# Mutating a minibinder against a bacterial DUF427 domain-containing protein

Target, a bacterial DUF427 domain-containing protein: MNRKIGEARHVGPDMTSRPVLEPTAEHPITVTPTGRHVTVRVNGTVIAETDDALTLKEASYPPVQYIPLADVDGSVLRRSDTTTYCPYKGEANYYSLEFGSGSEGAALDDAIWTYEQPYPAVADIAGRVAFYPDKAEITVA

Starting minibinder: NLEERNKFMNEVEVELAKKFPYPIKKETMEFLDNMITASKKELEKLAEKIKDEKKKKFLKEQIKKLFQ

Predicted complex (target, then binder):
């Protein structure tokens, strides 16, 4: 059961349903292989490294690297209860980063997002995560 | 009423998706989730948590429209 509002559509009949948008020429979204090595660091420590990233380009925004979850150091990940929503991509889930001993201030809340069931326009990012650039250093070589 | 507020919230969510990069921060999502039921004063407090000044200004304008 689907409903559109302008370029958006709602899923479900209730008043709490969220809008759904499809990419357009005025707001394009593409997902392509990055084709280069991607490294993610926090305070100099490598926490993710992959040759299998995807680059998501959206409108005029900076590109986003989507990294296979399996290529992230799982020992520092903690699943968060935070969710957000994007009309183009679906519901986002989050991980926090927690580093072991030494500093009570080493936790980075909700530093990583993922779309576990992405909408069709971005289906290829399923199983992948992205990092906020203000919380992690991302290098594409 | 709640139906009108939900419709207004959905319109704001669409505008945010078209005007600002996603993913939005959790403070912005908290604002949106509260647009259905929160008072004007509560929404104003939530808007102050938002660090992006252009986004904050946009959301404050939406509060004014909602309670005009």
């Amino acid at each position: 059961m689907n409903r559109k509002i302008g370029e958006a559509r709602h899923v479900g009949p209730d008043m709490t349903s969220r809008p759904v948008l499809e990419p357009t020429a005025e707001h394009p979204i593409t997902v392509t292989p990055t084709g280069r090595h991607v490294t993610v660091r926090v305070n100099g420590t490598v926490i993710a490294e992959t040759d299998d990233a995807l680059t998501l380009k959206e409108a005029s925004y900076p590109p986003v690297q989507y990294i296979p979850l399996a290529d992230v150091d799982g020992s520092v990940l903690r699943r968060s209860d935070t969710t957000t929503y994007c009309p183009y991509k679906g519901e986002a889930n989050y991980y926090s980063l927690e580093f072991g001993s030494g500093s009570e201030g080493a936790a980075l809340d909700d530093a990583i997002w993922t779309y576990e069931q992405p909408y069709p326009a971005v289906a290829d990012i399923a199983g992948r995560v992205a990092f906020y650039p203000d919380k992690a250093e991302i290098t594409v070589a | 009423n709640l139906e009108e507020r939900n419709k207004f919230m959905n319109e704001v969510e669409v505008e945010l998706a078209k005007k600002f990069p996603y993913p939005i921060k959790k403070e912005t999502m908290e604002f949106l989730d509260n647009m259905i039921t929160a008072s004007k004063k509560e929404l104003e407090k939530l808007a102050e948590k938002i660090k992006d000044e252009k986004k904050k200004k946009f959301l404050k304008e939406q509060i004014k429209k909602l309670f005009q």

All structures and binding outcomes here were predicted by computer, not measured.

## Step 1: Y22→N/K26→E

The calculation disfavored Y22→N/K26→E, so the starting sequence remained the working design. Binder K26, in helix 2, had rested on target T82 and formed a salt bridge with D110, while loop residue Y22 had no lasting contact. The variant could not be placed reliably. Glutamate may have repelled target D110, but losing the aromatic ring could also have mattered.

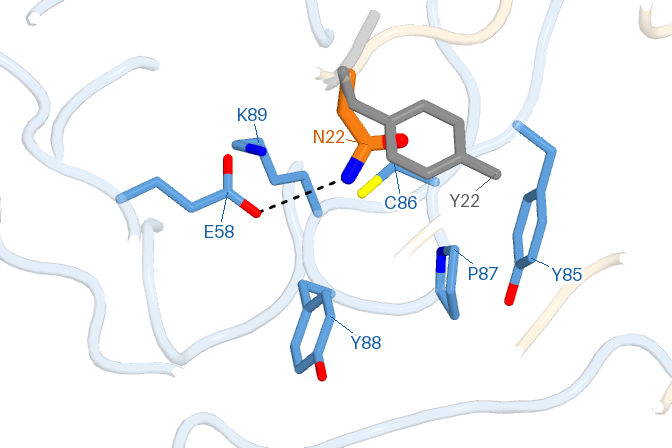
Y22→N, with the old side chain in gray, the new one in orange, and target residues including Y85, P87 and Y88 in blue. Throughout, dashed lines are the polar contacts of just the one model drawn; some don't hold up in repeat predictions, and the text doesn't count them.

## Step 2: K19→W

K19→W, at the end of helix 1, was strongly disfavored and was dropped. The lysine had only grazed target Y61, and with tryptophan no dependable binding mode emerged. So light a contact explained little, although a broad, rigid ring may have been harder to accommodate than a flexible chain.

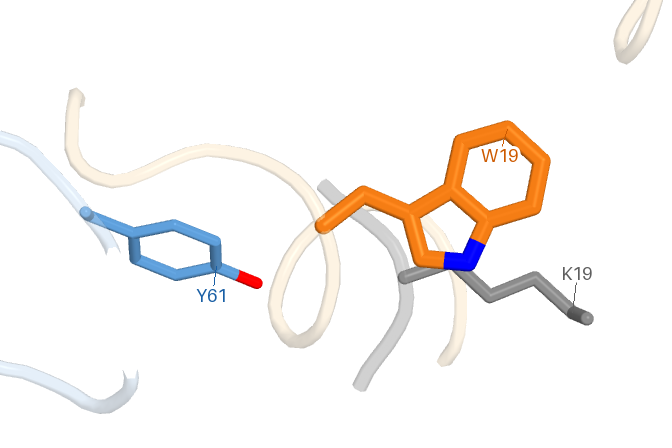
K19→W beside target Y61.

## Step 3: A17→L

The calculation strongly disfavored A17→L in helix 1, and alanine stayed. Its methyl group had fitted against target P87 and Y88, whereas the leucine variant had no convincing placement. These two rings probably left too little room for three more carbons.

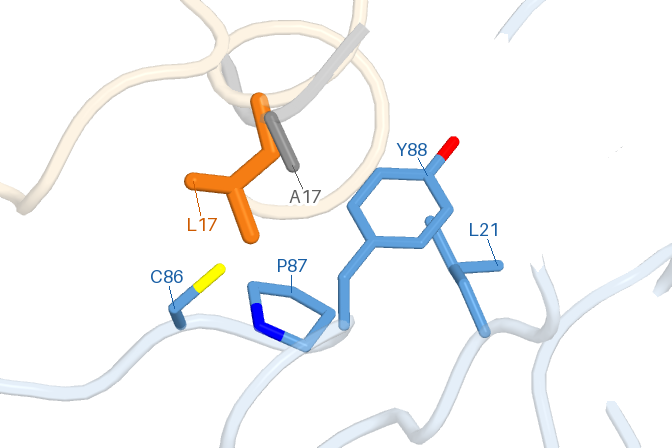
A17→L laid onto the earlier design's pose, with target L21, C86, P87 and Y88.

## Step 4: F20→L

F20→L, in the loop after helix 1, was disfavored and set aside. Binder F20 had hydrogen-bonded to target Y61 through its backbone. Leucine offered the same backbone atoms, yet the modelled complex became uncertain, suggesting that the phenyl ring had helped hold the loop in shape.

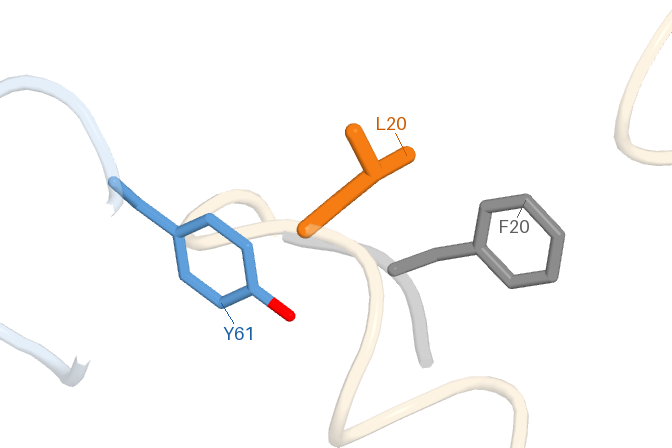
F20→L near target Y61.

## Step 5: E13→D/Y22→A

The pair E13→D/Y22→A was disfavored, and neither mutation was kept. From helix 1, E13 had made a salt bridge with target R18 and lain against P19 and Y85; binder Y22 had no regular partner. The variant lacked a reliable position on the target. Aspartate preserved the charge but, being one carbon shorter, may have lacked the reach. Its effect could not be separated from that of removing the tyrosine ring.

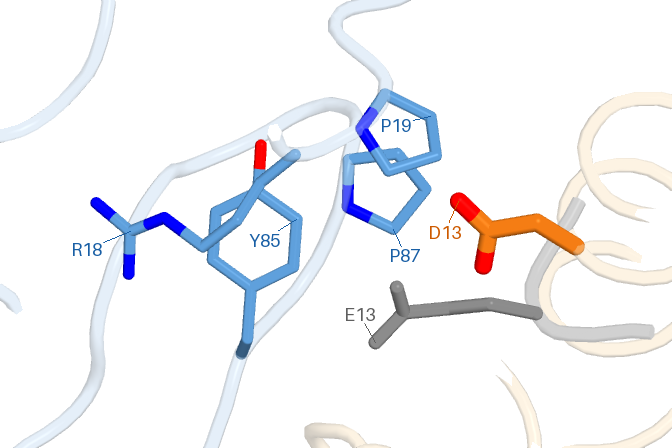
E13→D with target R18, P19, Y85 and P87.

## Step 6: K25→G/K26→E

The calculation disfavored K25→G/K26→E, leaving both lysines in place. K25, in the loop, had touched target Y132 and paired with D134, while K26 had touched T82 and paired with D110. No trustworthy complex was predicted without them. A more negative, more flexible segment may have suited this acidic patch poorly, though neither mutation was tested alone.

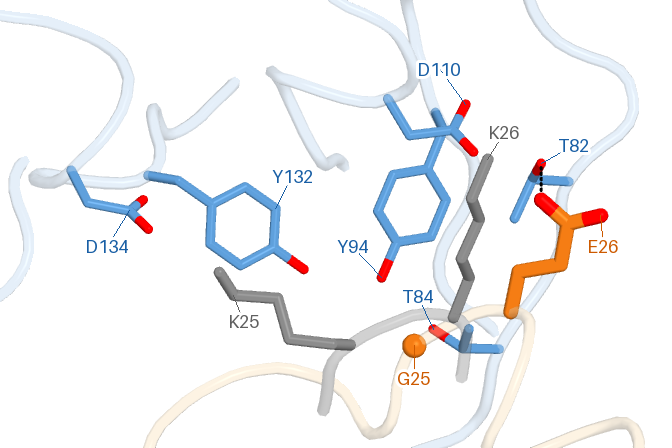
K25→G/K26→E with target residues including T82, D110, Y132 and D134.

## Step 7: M29→S

M29→S, in helix 2, was favored by the calculation and entered the working design. Methionine had leaned on target T84, whereas serine only brushed T83 and T84. Elsewhere, the backbone of binder A17 gained a hydrogen bond to target Y61. A small polar side chain may have let the binder settle differently, trading local packing for a better fit farther away.

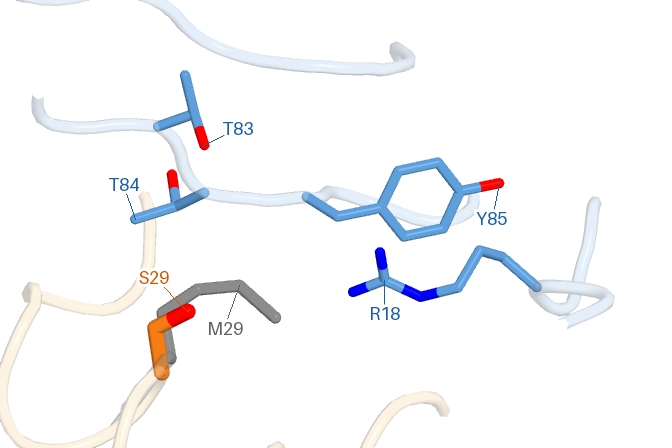
M29→S with target R18, T83, T84 and Y85.

## Step 8: N6→E

The calculation favored N6→E, early in helix 1, and it was carried forward with S29. A glancing contact with target T16 gave way to an equally light one with S17, which hardly explained the gain. Glutamate generally suits a helix better than asparagine, so the benefit may have arisen within the binder.

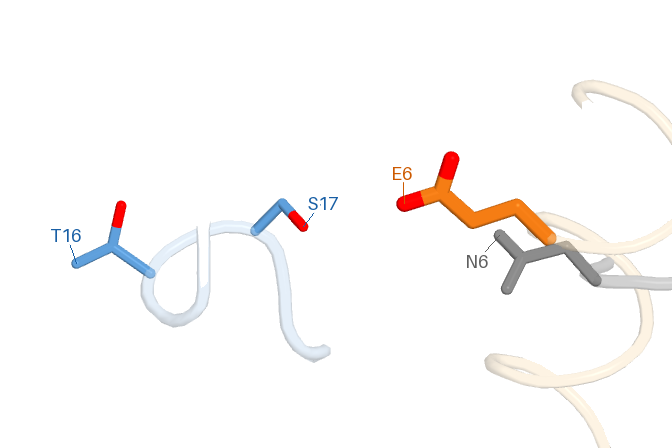
N6→E beside target T16 and S17.

## Step 9: K57→E

The calculation was essentially indifferent to K57→E in helix 4, so lysine was retained. Neither side chain kept contact with the target, consistent with a position where even a reversal of charge mattered little.

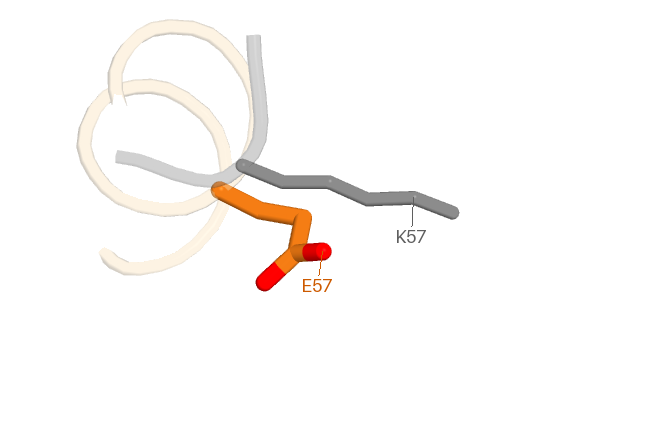
K57→E, with no target residue close enough to be drawn.

## Step 10: D33→P/E42→N

D33→P/E42→N was strongly disfavored and discarded. In the working design, D33 in helix 2 had touched and hydrogen-bonded to target H10, while E42 in helix 3 had no consistent contact. The variant's placement was unresolved. Proline removed the hydrogen-bonding side chain and could have distorted the helix, but a contribution from E42→N could not be excluded.

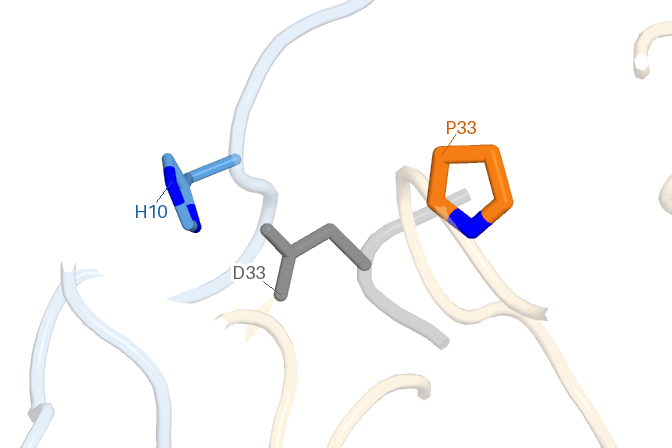
D33→P laid onto the earlier design's pose, beside target H10.

## Step 11: L2→E/K55→V

Together, L2→E in helix 1 and K55→V in helix 4 were favored, and both joined the working design. Neither position engaged the target steadily before or after, so the contacts offered no explanation. An effect on the binder's own fold or overall charge was possible, with the credit belonging to the pair.

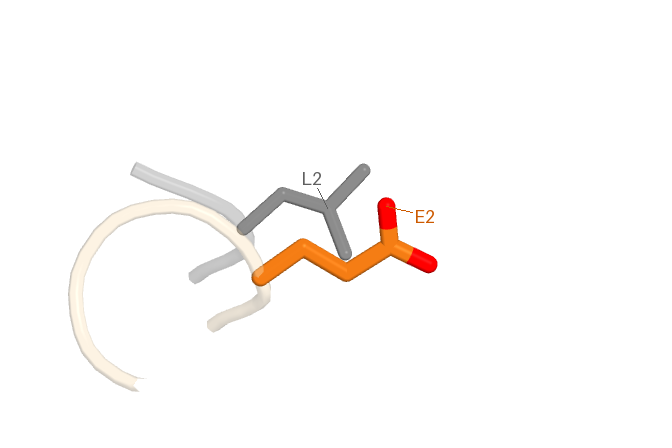
L2→E, with no target residue near enough to show.

## Step 12: K18→W

The calculation strongly disfavored K18→W in helix 1, and it was not adopted. Tryptophan preserved the backbone hydrogen bond to target Y61, added packing against target E26 and H27, and hydrogen-bonded to Y88. Meanwhile, binder K25 lost its salt bridge with target D134. Accommodating the large ring may have strained the rest of the interface; extra local contacts did not ensure better predicted binding.

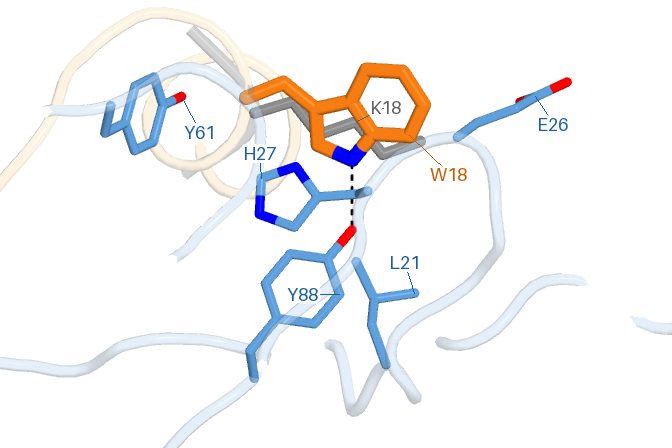
K18→W with target L21, E26, H27, Y61 and Y88.

## Step 13: S29→V

S29→V was strongly disfavored, so serine remained in helix 2. Both side chains lay against target T84, but with valine, binder A17 lost its backbone bond to target Y61. Binder Y22 also lost the packing it had by then acquired against target V64 and W113. Like methionine, valine was larger and more hydrophobic than serine, and it may have shifted how the binder sat.

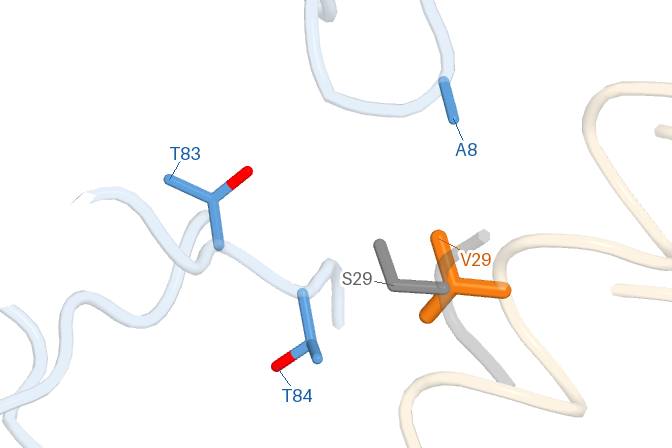
S29→V with target A8, T83 and T84.

## Step 14: P21→S

The loop mutation P21→S was neither favored nor disfavored, and proline stayed. Both residues rested on target Y61. With serine, binder Y22 left target V64 and gained Y85, C86 and P87, while binder A17 and K18 lost their backbone bonds to Y61. The gains and losses appeared to roughly cancel.

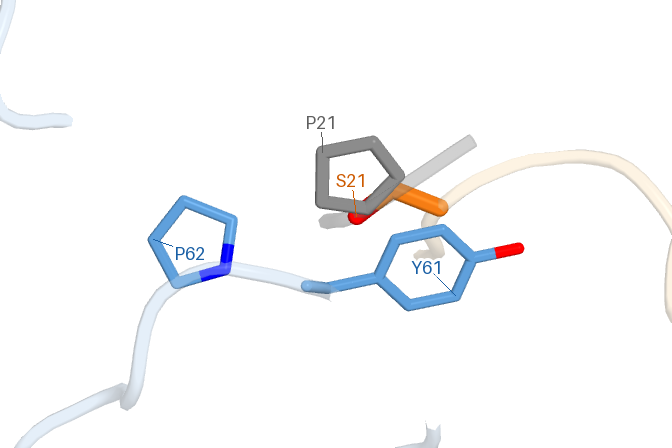
P21→S beside target Y61 and P62.

## Step 15: A17→R/K19→G

The calculation strongly disfavored A17→R/K19→G, and the working design was unchanged. Both helix 1 residues had bonded to target Y61 through their backbones, with A17 also tucked against P87 and Y88. No reliable arrangement was found for the variant. Arginine may have crowded the site, as leucine seemed to, and glycine may have loosened the end of the helix.

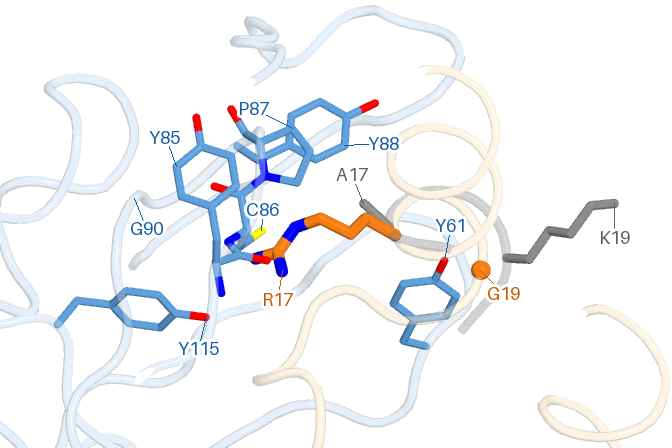
A17→R/K19→G laid onto the earlier design's pose, with target residues including Y61, P87 and Y88.

## Step 16: E6→M/K19→R

E6→M/K19→R was favored by the calculation, and both helix 1 mutations were kept. Position 6 exchanged a hydrogen bond to the backbone of target T16 for packing against target M15. Arginine maintained position 19's backbone bond to target Y61, while binder K25 lost its salt bridge with target D134. The new hydrophobic contact may have helped, but so might the arginine. That salt bridge was evidently dispensable here, so its loss alone was unlikely to explain the outcome of K18→W.

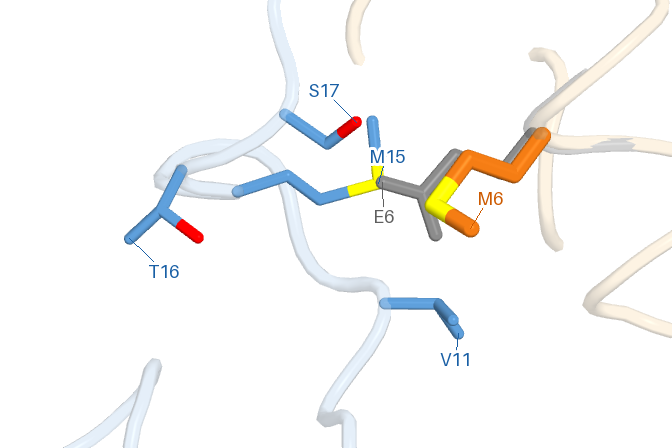
E6→M with target V11, M15, T16 and S17.

## The design with L2→E/N6→M/K19→R/M29→S/K55→V

The best design carried these five mutations. It was strongly favored over the starting sequence, and its interface was predicted with confidence.

Final minibinder: NEEERMKFMNEVEVELAKRFPYPIKKETSEFLDNMITASKKELEKLAEKIKDEKVKKFLKEQIKKLFQ

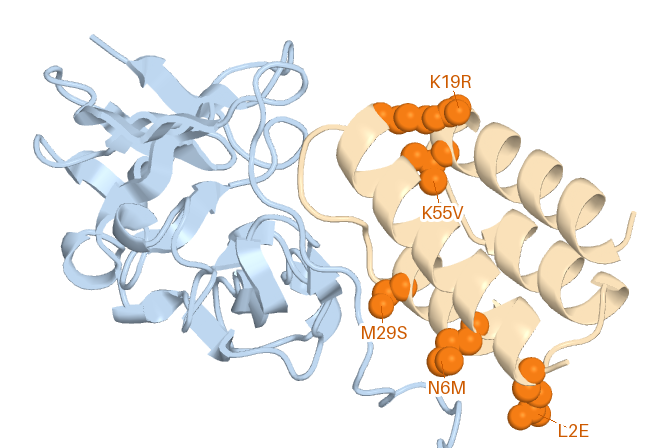
The whole final complex, with the target in pale blue, the binder in pale orange and the side chains that differ from the start as orange spheres.

## What the predictions favored against this target

Helix 1 and the following loop carried most of the modelled interface. Along the helix, binder M6 met target M15, N10 and V14 met P19, and E13 paired with R18. The backbones of binder residues 17 to 20 all hydrogen-bonded to target Y61. In the loop, Y22 and P23 set their rings against target W113 and Y132, while I24 touched T84 and bonded through its backbone to Y94. Binder K25 and K26 extended the contact over target Y132 and T82.

The predictions favored small side chains at two binder positions: alanine at 17, facing target P87 and Y88, and serine at 29, beside T84. They preferred phenylalanine to leucine at 20, and flexible, positively charged residues to tryptophan at 18 and 19. Glutamate was favored over asparagine at 6. Support for methionine there, and for keeping E13, Y22, K25 and K26, came only from paired mutations and was less certain.

The changes to avoid were added bulk at 17, tryptophan at 18 or 19, larger hydrophobic residues at 29 and, more tentatively, a negative charge at 26 or proline within helix 2. Overall, the predictions favored a binder whose helix end sat closely around target Y61 while its loop lay against the target's aromatic residues.